User: The target is a 4-oxalocrotonate tautomerase-like domain-containing protein from Actinomycetes.

Target sequence: MPFVELFVPKGSLDQESREAIGGRLVSEVMLAEGAPDTEAARSISWLVVNEIDAWFVGGRRLPAGEKPKYVVRVGVPAGSMNDDKRADIVRRVTKVLADADDDPARFTQAATAWVHINEVPEGNWGARGEIVRIEDIMAVVAGGRA

Starting minibinder: GIGYFYSFFSRALLERAEELIRQVAAIPVSPAARARLEGFRARYAALKARYEARDASTTDEEREALVLENLALALQTRAHLRSLQ

This is the structural model for those sequences.
């Protein structure tokens, strides 16, 4: 049920790093939500990687050779979050990125990565050509067989 | 944990069940359908009371049971609503 978007400068991550970060980001967001580790829950937990051709900071292009910056957007159903869960998501996402970097400290000591949490209001999620409600999402998470 | 996750869905599910019950109540119905509506109202009131009674001593198992009962109410009320439309 989470939809995770990872934004990175093009060329900043090799294929192995992208795959490791992608798999770990989804798993950590699912854990922060308390979702069961089932095929059904995983099948509705998506991530995309957006490689960005031009990254600007303060109106200037990020110089070649500087360490990359990141944005992660985490889309979740409204009603699934409180302040503790939001903090846990931010902490887990930041750690995933830091663990994959050769300078992990920059993720807590500098403005290296932003995490946005986008709560999707009830009635604003569509799938299979229909509006999906919280009870539908919960039915998948609660058992997958009901 | 799982009970922690489920506890947030309790409020969202209560709001869905209440909304579905309001939609059922807006449809002119037979006496049998009215009896089912009163049943849904009673279940909702009991679930809401249990939700409001939660505190730090509420176990994960109790939180999960509340969520699953709330989910069942929402799904059953929705199925009934669809049968009236």
């Amino acid at each position: 049920m989470p939809f995770v978007e990872l934004f990175v400068p093009k060329g900043s991550l090799d294929q192995e790093s992208r795959e490791a970060i992608g798999g770990r980001l989804v798993s950590e967001v699912m854990l922060a939500e308390g979702a069961p580790d089932t095929e059904a829950a995983r099948s509705i937990s998506w991530l995309v990687v957006n490689e960005i051709d031009a990254w600007f900071v303060g109106g200037r292009r990020l110089p070649a050779g500087e360490k990359p910056k990141y944005v992660v957007r985490v889309g979740v159903p409204a009603g699934s979050m409180n302040d503790d869960k939001r903090a846990d998501i931010v902490r887990r996402v930041t750690k995933v990125l830091a663990d994959a970097d050769d300078d992990p400290a920059r993720f807590t000591q500098a403005a290296t990565a932003w995490v946005h949490i986008n709560e999707v209001p009830e009635g604003n999620w569509g799938a299979r050509g229909e509006i999906v409600r919280i009870e539908d999402i919960m039915a998948v998470v609660a058992g997958g067989r009901a | 944990g799982i009970g922690y996750f489920y506890s947030f869905f309790s409020r969202a599910l209560l709001e869905r069940a209440e909304e579905l019950i309001r939609q059922v109540a807006a449809i002119p119905v037979s006496p049998a359908a009215r009896a089912r509506l009163e049943g849904f109202r009673a279940r909702y009131a009991a679930l809401k009371a249990r939700y409001e009674a939660r505190d730090a001593s509420t176990t994960d198992e109790e939180r999960e049971a509340l969520v699953l009962e709330n989910l069942a109410l929402a799904l059953q009320t929705r199925a009934h609503l669809r049968s009236l439309q």

Model: All structures and binding effects here are model predictions, not experimental findings.

User: Would Phe9Asn in the binder count as an affinity-maturing mutation?

Model: No, predicted affinity stays flat. Phe9, in the first helix, rests against the target's Ser80, Ile134 and Met138, while the small, polar Asn only grazes Ser80. The contacts don't explain why that loss costs so little. The starting design remains the parent sequence.

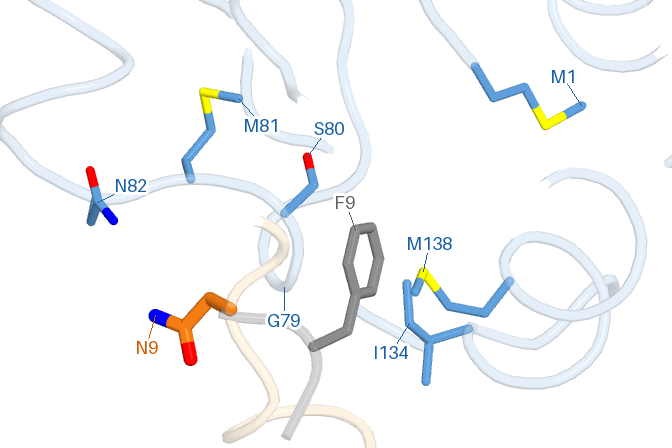
Phe9Asn near the target's Ser80, Ile134 and Met138, with the old side chain gray, the new one orange and target residues blue. Here and below, any dashes link polar atoms that lie close in one sampled model; a bond that most other predictions lack is treated as absent in the text.

User: I need a binder at least as good as the parent sequence. Does Ile2Arg clear that bar?

Model: Yes, it is predicted to surpass it, and is carried forward. Ile2 touches the target's Pro36, whereas Arg finds no lasting partner. The binder repositions, its Ser7 making a backbone hydrogen bond with the target's Lys85 and its Phe8 reaching the target's Met1 and Glu33. The gain may therefore be indirect.

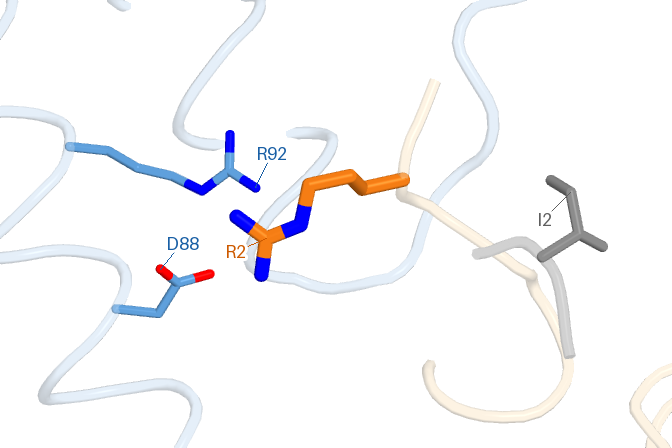
Ile2Arg near the target's Asp88 and Arg92, with the old binder laid onto the new pose.

User: With Val67Arg+Leu71Val+Arg78Gln, would binding suffer?

Model: Yes, predicted binding suffers badly, and the mutant cannot be placed reliably. In the parent's third helix, Val67 grazes the target's Met138, Leu71 lies against Glu135 and Met138, and Arg78 forms salt bridges with Glu135 and Asp136. Added bulk, a shorter hydrophobic side chain and a lost charge could each contribute.

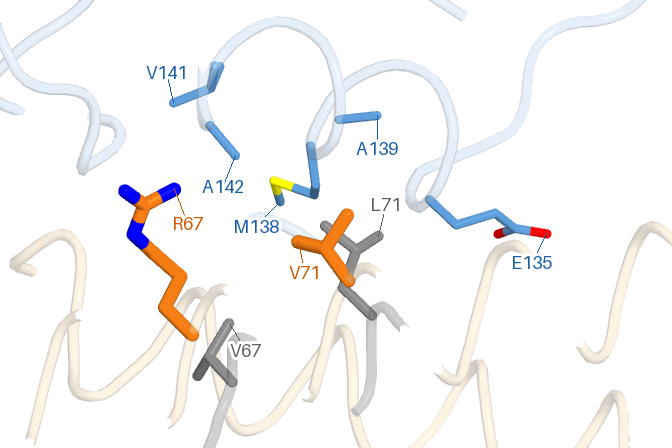
Leu71Val and Val67Arg beside the target's Glu135, Met138 and Ala139.

User: Evaluate Ala49Arg+Leu81Ala against the parent sequence.

Model: It probably underperforms. Neither position, in the second and third helices, holds the target before or after, yet the binder's Ser7 loses its hydrogen bond and Phe8 changes partners. Trimming Leu81 might loosen the binder's own fold, but neither mutation is isolated.

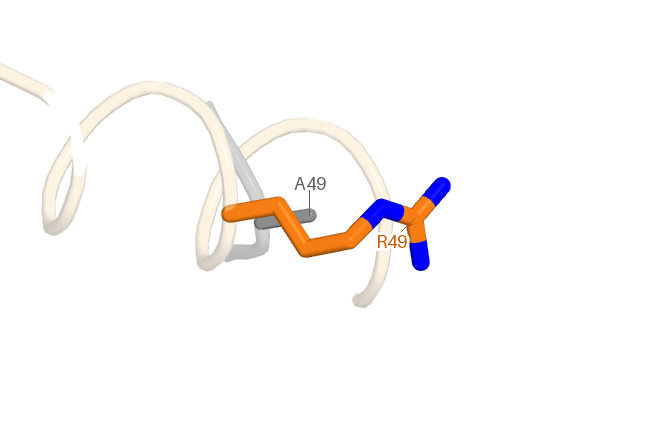
Ala49Arg, with no target residue close enough to draw.

User: Tell me whether Ala33Gly+Ala42Arg affects binding.

Model: It seems to: predicted binding improves, and both mutations are kept. These second-helix positions stay clear of the target, so the effect looks indirect. Elsewhere, the binder's Ala12 gains contact with the target's Ile134, and its Arg16 with Glu135.

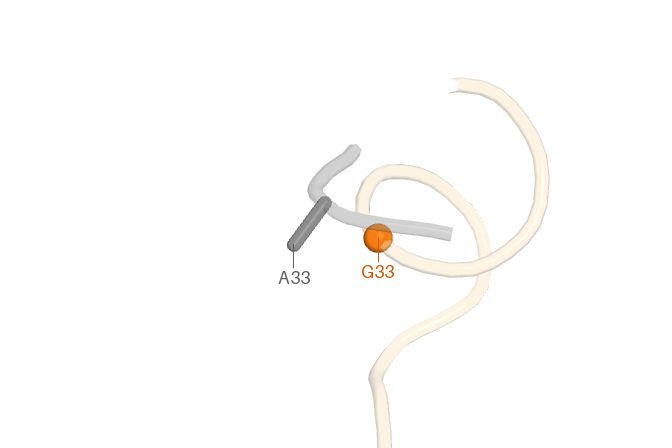
Ala33Gly, with no target residue within drawing range.

User: Estimate whether Ala74Phe improves, impairs or maintains binding.

Model: It likely impairs binding severely, leaving no trustworthy model of the complex. Ala74 just reaches the target's Glu135, between the binder's Leu71 and Arg78. An aromatic ring may simply not fit there.

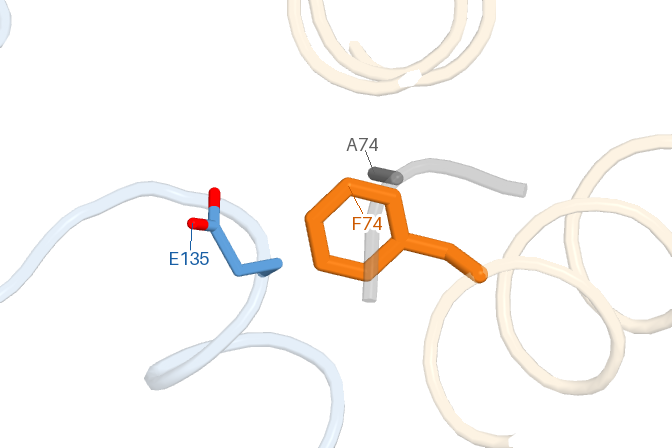
Ala74Phe beside the target's Glu135.

User: Would Val67Ala mature affinity?

Model: Yes, predicted affinity rises, making this the new parent sequence. Both Val and Ala only brush the target's Met138. However, the binder's Tyr4 gains hydrogen bonds to the backbone of the target's Gly79 and Met81, so the smaller side chain may let the helices settle differently.

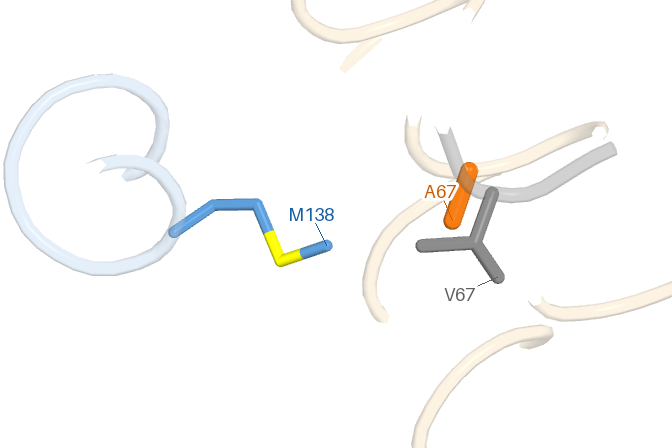
Val67Ala beside the target's Met138.

User: Is Glu62Gln at least as good as the parent sequence?

Model: No, it is predicted to fall far short, with no dependable binding arrangement. Glu62, in the third helix, has no stable contact with the target, so the interface doesn't explain this. Its charge might matter within the binder.

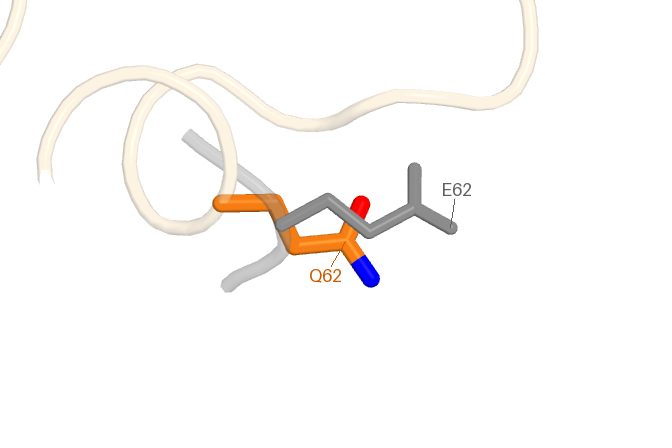
Glu62Gln laid onto the earlier design's pose, with no target residue near enough to draw.

User: Would Phe9Gln+Leu13Ile hurt binding?

Model: Yes, modelled binding suffers greatly. In this parent, Phe9 covers the target's Met1, Ile134, Ile137 and Met138, and Gln keeps none of them. Ile13 retains Leu's contacts with the target's Glu135 and Met138 but loses Ile134, and the binder shifts. Lost hydrophobic coverage is a plausible cause, but Asn9 was tolerated earlier, so Gln9 cannot be blamed alone.

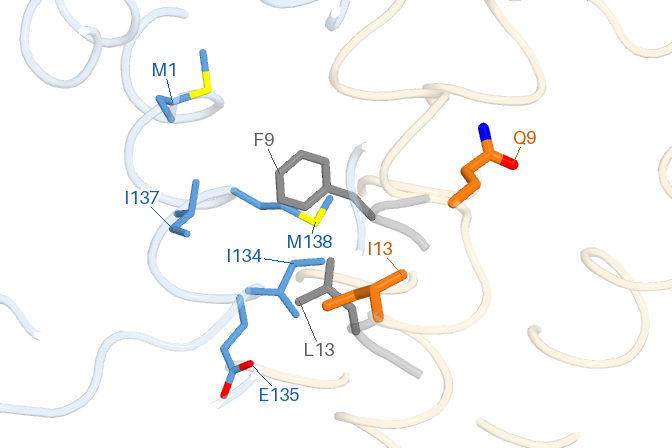
Phe9Gln and Leu13Ile beside the target's Ile134, Glu135, Ile137 and Met138.

User: How does Tyr4Phe compare with the parent sequence?

Model: It probably does far worse. Tyr4 hydrogen-bonds to the backbone of the target's Gly79 and Met81 and lies along Ser80, Asn82 and Lys85. Phe, lacking the hydroxyl, holds none of these, and the binder moves. This polar patch may be a poor home for a purely hydrophobic ring.

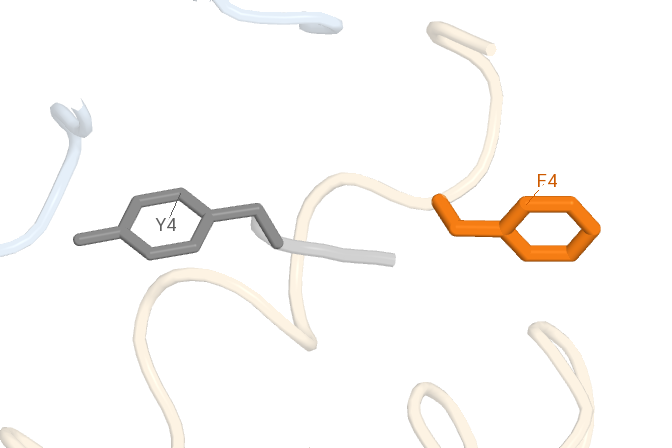
Tyr4Phe with the old binder laid onto the new pose and no target residue close enough to draw.

User: Does Gly1Asp+Ala12Met+Ala45Val affect binding?

Model: It seems to: predicted binding weakens. Asp1, like Gly, only skims the target around Glu33 and Lys85. Met12 keeps Ala's contact with the target's Ile134, and position 45 stays off the interface. The binder's Arg16 loses contact with the target's Glu122, perhaps crowded by Met12, though no mutation is isolated.

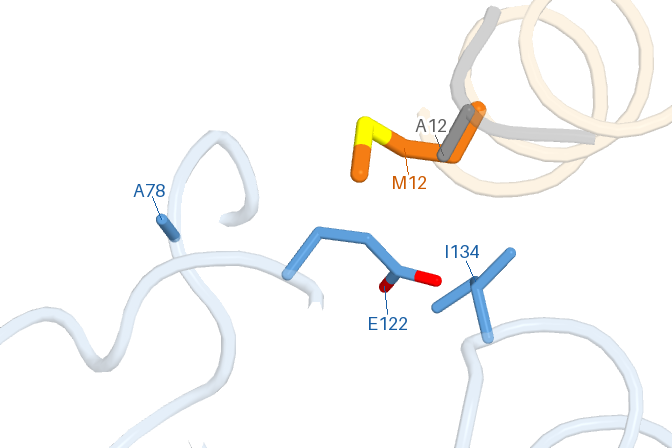
Ala12Met near the target's Ala78, Glu122 and Ile134.

User: Would Arg2Glu improve, impair or maintain binding?

Model: It likely impairs binding sharply. Either side chain merely grazes the target's Gly34, but with Glu the binder reorients and its Tyr4 loses both backbone hydrogen bonds. Since Arg also beat Ile here, longer-range attraction to acidic target residues may favor a positive charge.

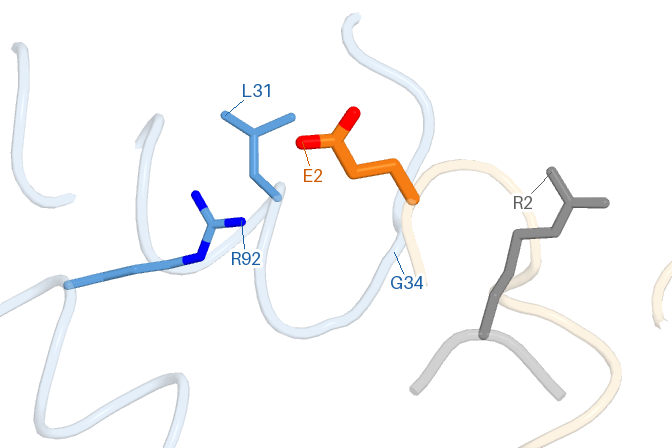
Arg2Glu near the target's Leu31, Gly34 and Arg92, with the old binder laid onto the new pose.

User: Is Tyr4Asp+Ala45Val+Leu68Asp affinity-maturing?

Model: Yes, computed affinity improves, and all three mutations are carried forward. Asp4 gives up Tyr's hydrogen bonds and only brushes the target's Lys85, so those bonds are evidently dispensable here. Val45 stays off the interface. Asp68 replaces Leu's glancing contacts with a salt bridge to the target's Arg145, which the binder's Tyr6 and Glu64 now also engage. That polar cluster may explain the gain, though credit belongs to the combination.

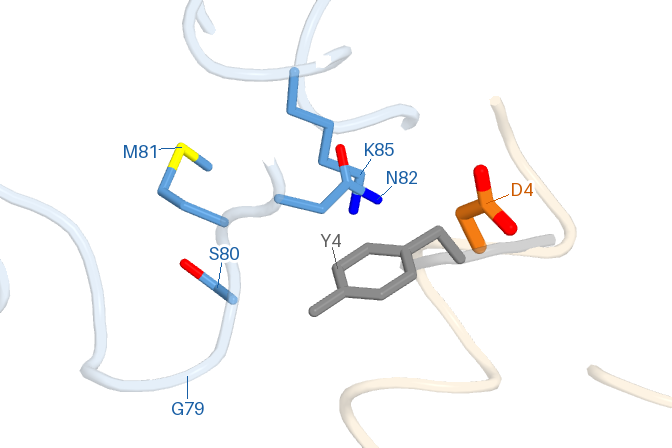
Tyr4Asp beside the target's Gly79, Met81 and Lys85.

User: Does Arg78His at least match the parent sequence?

Model: No, it is expected to fall far short. Arg78 forms salt bridges with the target's Glu135 and Asp136, while His manages only a hydrogen bond to Glu135. Shorter and mostly neutral, it seems a poor partner for this acidic pair.

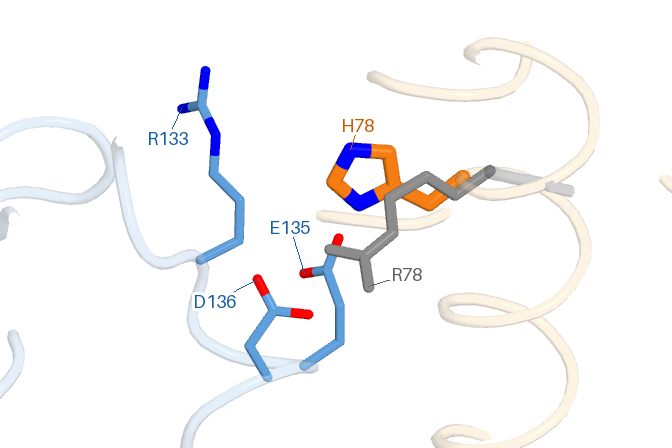
Arg78His beside the target's Arg133, Glu135 and Asp136.

User: Would binding suffer with Tyr6Met?

Model: Yes, heavily, according to the prediction. Tyr6 lies against the target's Met138 and Arg145 and hydrogen-bonds to the latter. Met keeps only Met138, and the binder's Phe8 and Phe9 lose some hydrophobic contacts. Tyr probably suits this spot by offering both a ring and a polar tip.

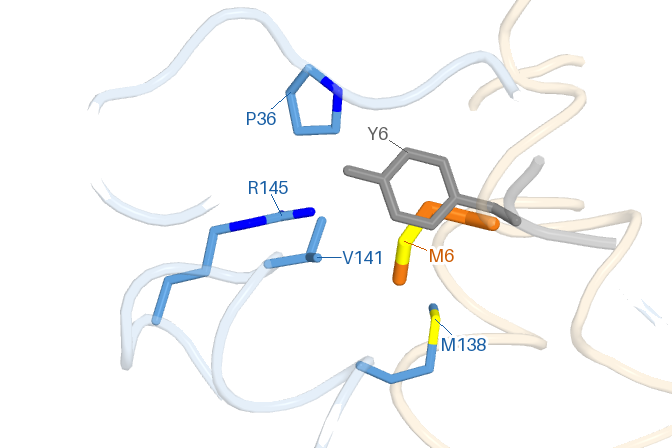
Tyr6Met beside the target's Met138, Val141 and Arg145.

User: Evaluate Phe9Leu+Ala12Val+Arg16Ser against the parent sequence.

Model: It probably does much worse, and no convincing complex emerges. In the parent, Phe9 and Ala12 both meet the target's Ile134, and Arg16 forms salt bridges with Glu122 and Glu135 despite the target's nearby Arg133. Ser cannot replace that charge, but the reshaped hydrophobic face may also contribute.

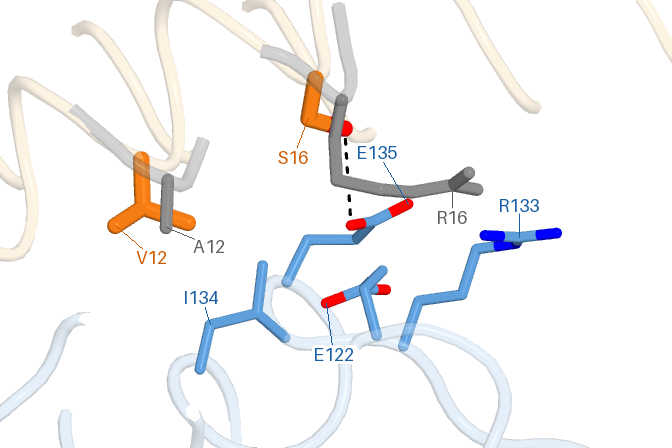
Arg16Ser and Ala12Val beside the target's Glu122, Arg133, Ile134 and Glu135.

User: Tell me whether Leu71Val+Leu75Arg affects binding.

Model: It seems to: predicted binding weakens greatly. Val71 keeps the target's Met138 and Ala139 but loses Glu135. Arg75 keeps Leu's contact with Glu135 and adds Ala139 and a salt bridge to Asp136, while the binder's Phe8 and Phe9 lose some hydrophobic contacts. The new charge pair apparently doesn't make up for the altered packing. Both mutants containing Val71 fare badly, though it never appears alone.

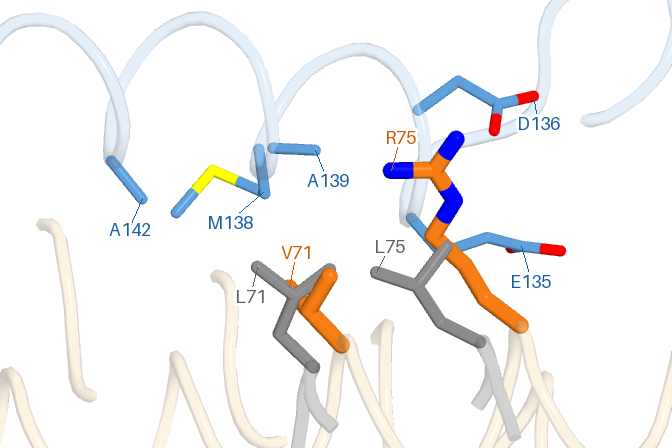
Leu71Val and Leu75Arg beside the target's Glu135, Asp136, Met138 and Ala139.

User: Which design is best overall, and what does this target want?

Model: The best carries Ile2Arg+Tyr4Asp+Ala33Gly+Ala42Arg+Ala45Val+Val67Ala+Leu68Asp. It is predicted to bind far better than the starting design, with a confidently modelled interface.

Final sequence: GRGDFYSFFSRALLERAEELIRQVAAIPVSPAGRARLEGFRRRYVALKARYEARDASTTDEEREALADENLALALQTRAHLRSLQ

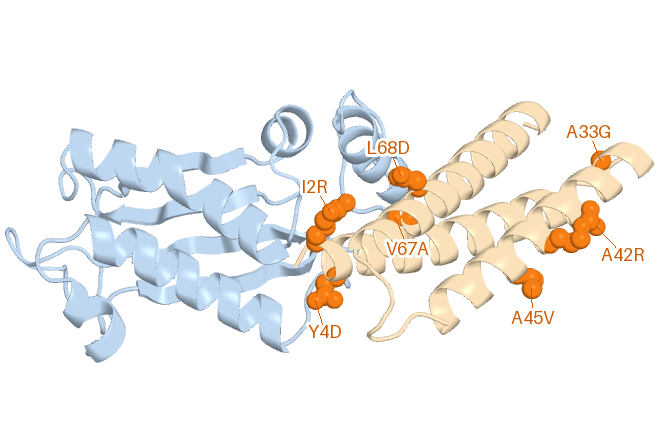
The final complex, with the target pale blue, the binder pale orange and side chains that differ from the start as orange spheres.

The predictions favor a hydrophobic center with matched charges around it. The binder's Phe9, Ala12, Leu13 and Leu71 cover the target helix bearing Ile134 and Met138, with Leu75 alongside, while its Phe5 and Phe8 reach the target loops around Gly34 and Gly79. At the edges, the models favor Arg at binder positions 16 and 78 for the target's Glu122, Glu135 and Asp136, and Tyr6, Glu64 and Asp68 around the target's Arg145.

They also favor small side chains at binder positions 67 and 74, Arg at 2 and Glu at 62, although the last two have no direct explanation in the contacts. Mutations to avoid include Phe at 4 or 74, Glu at 2, Met at 6 and His at 78, along with combinations that disturb the hydrophobic center, even when they add a salt bridge.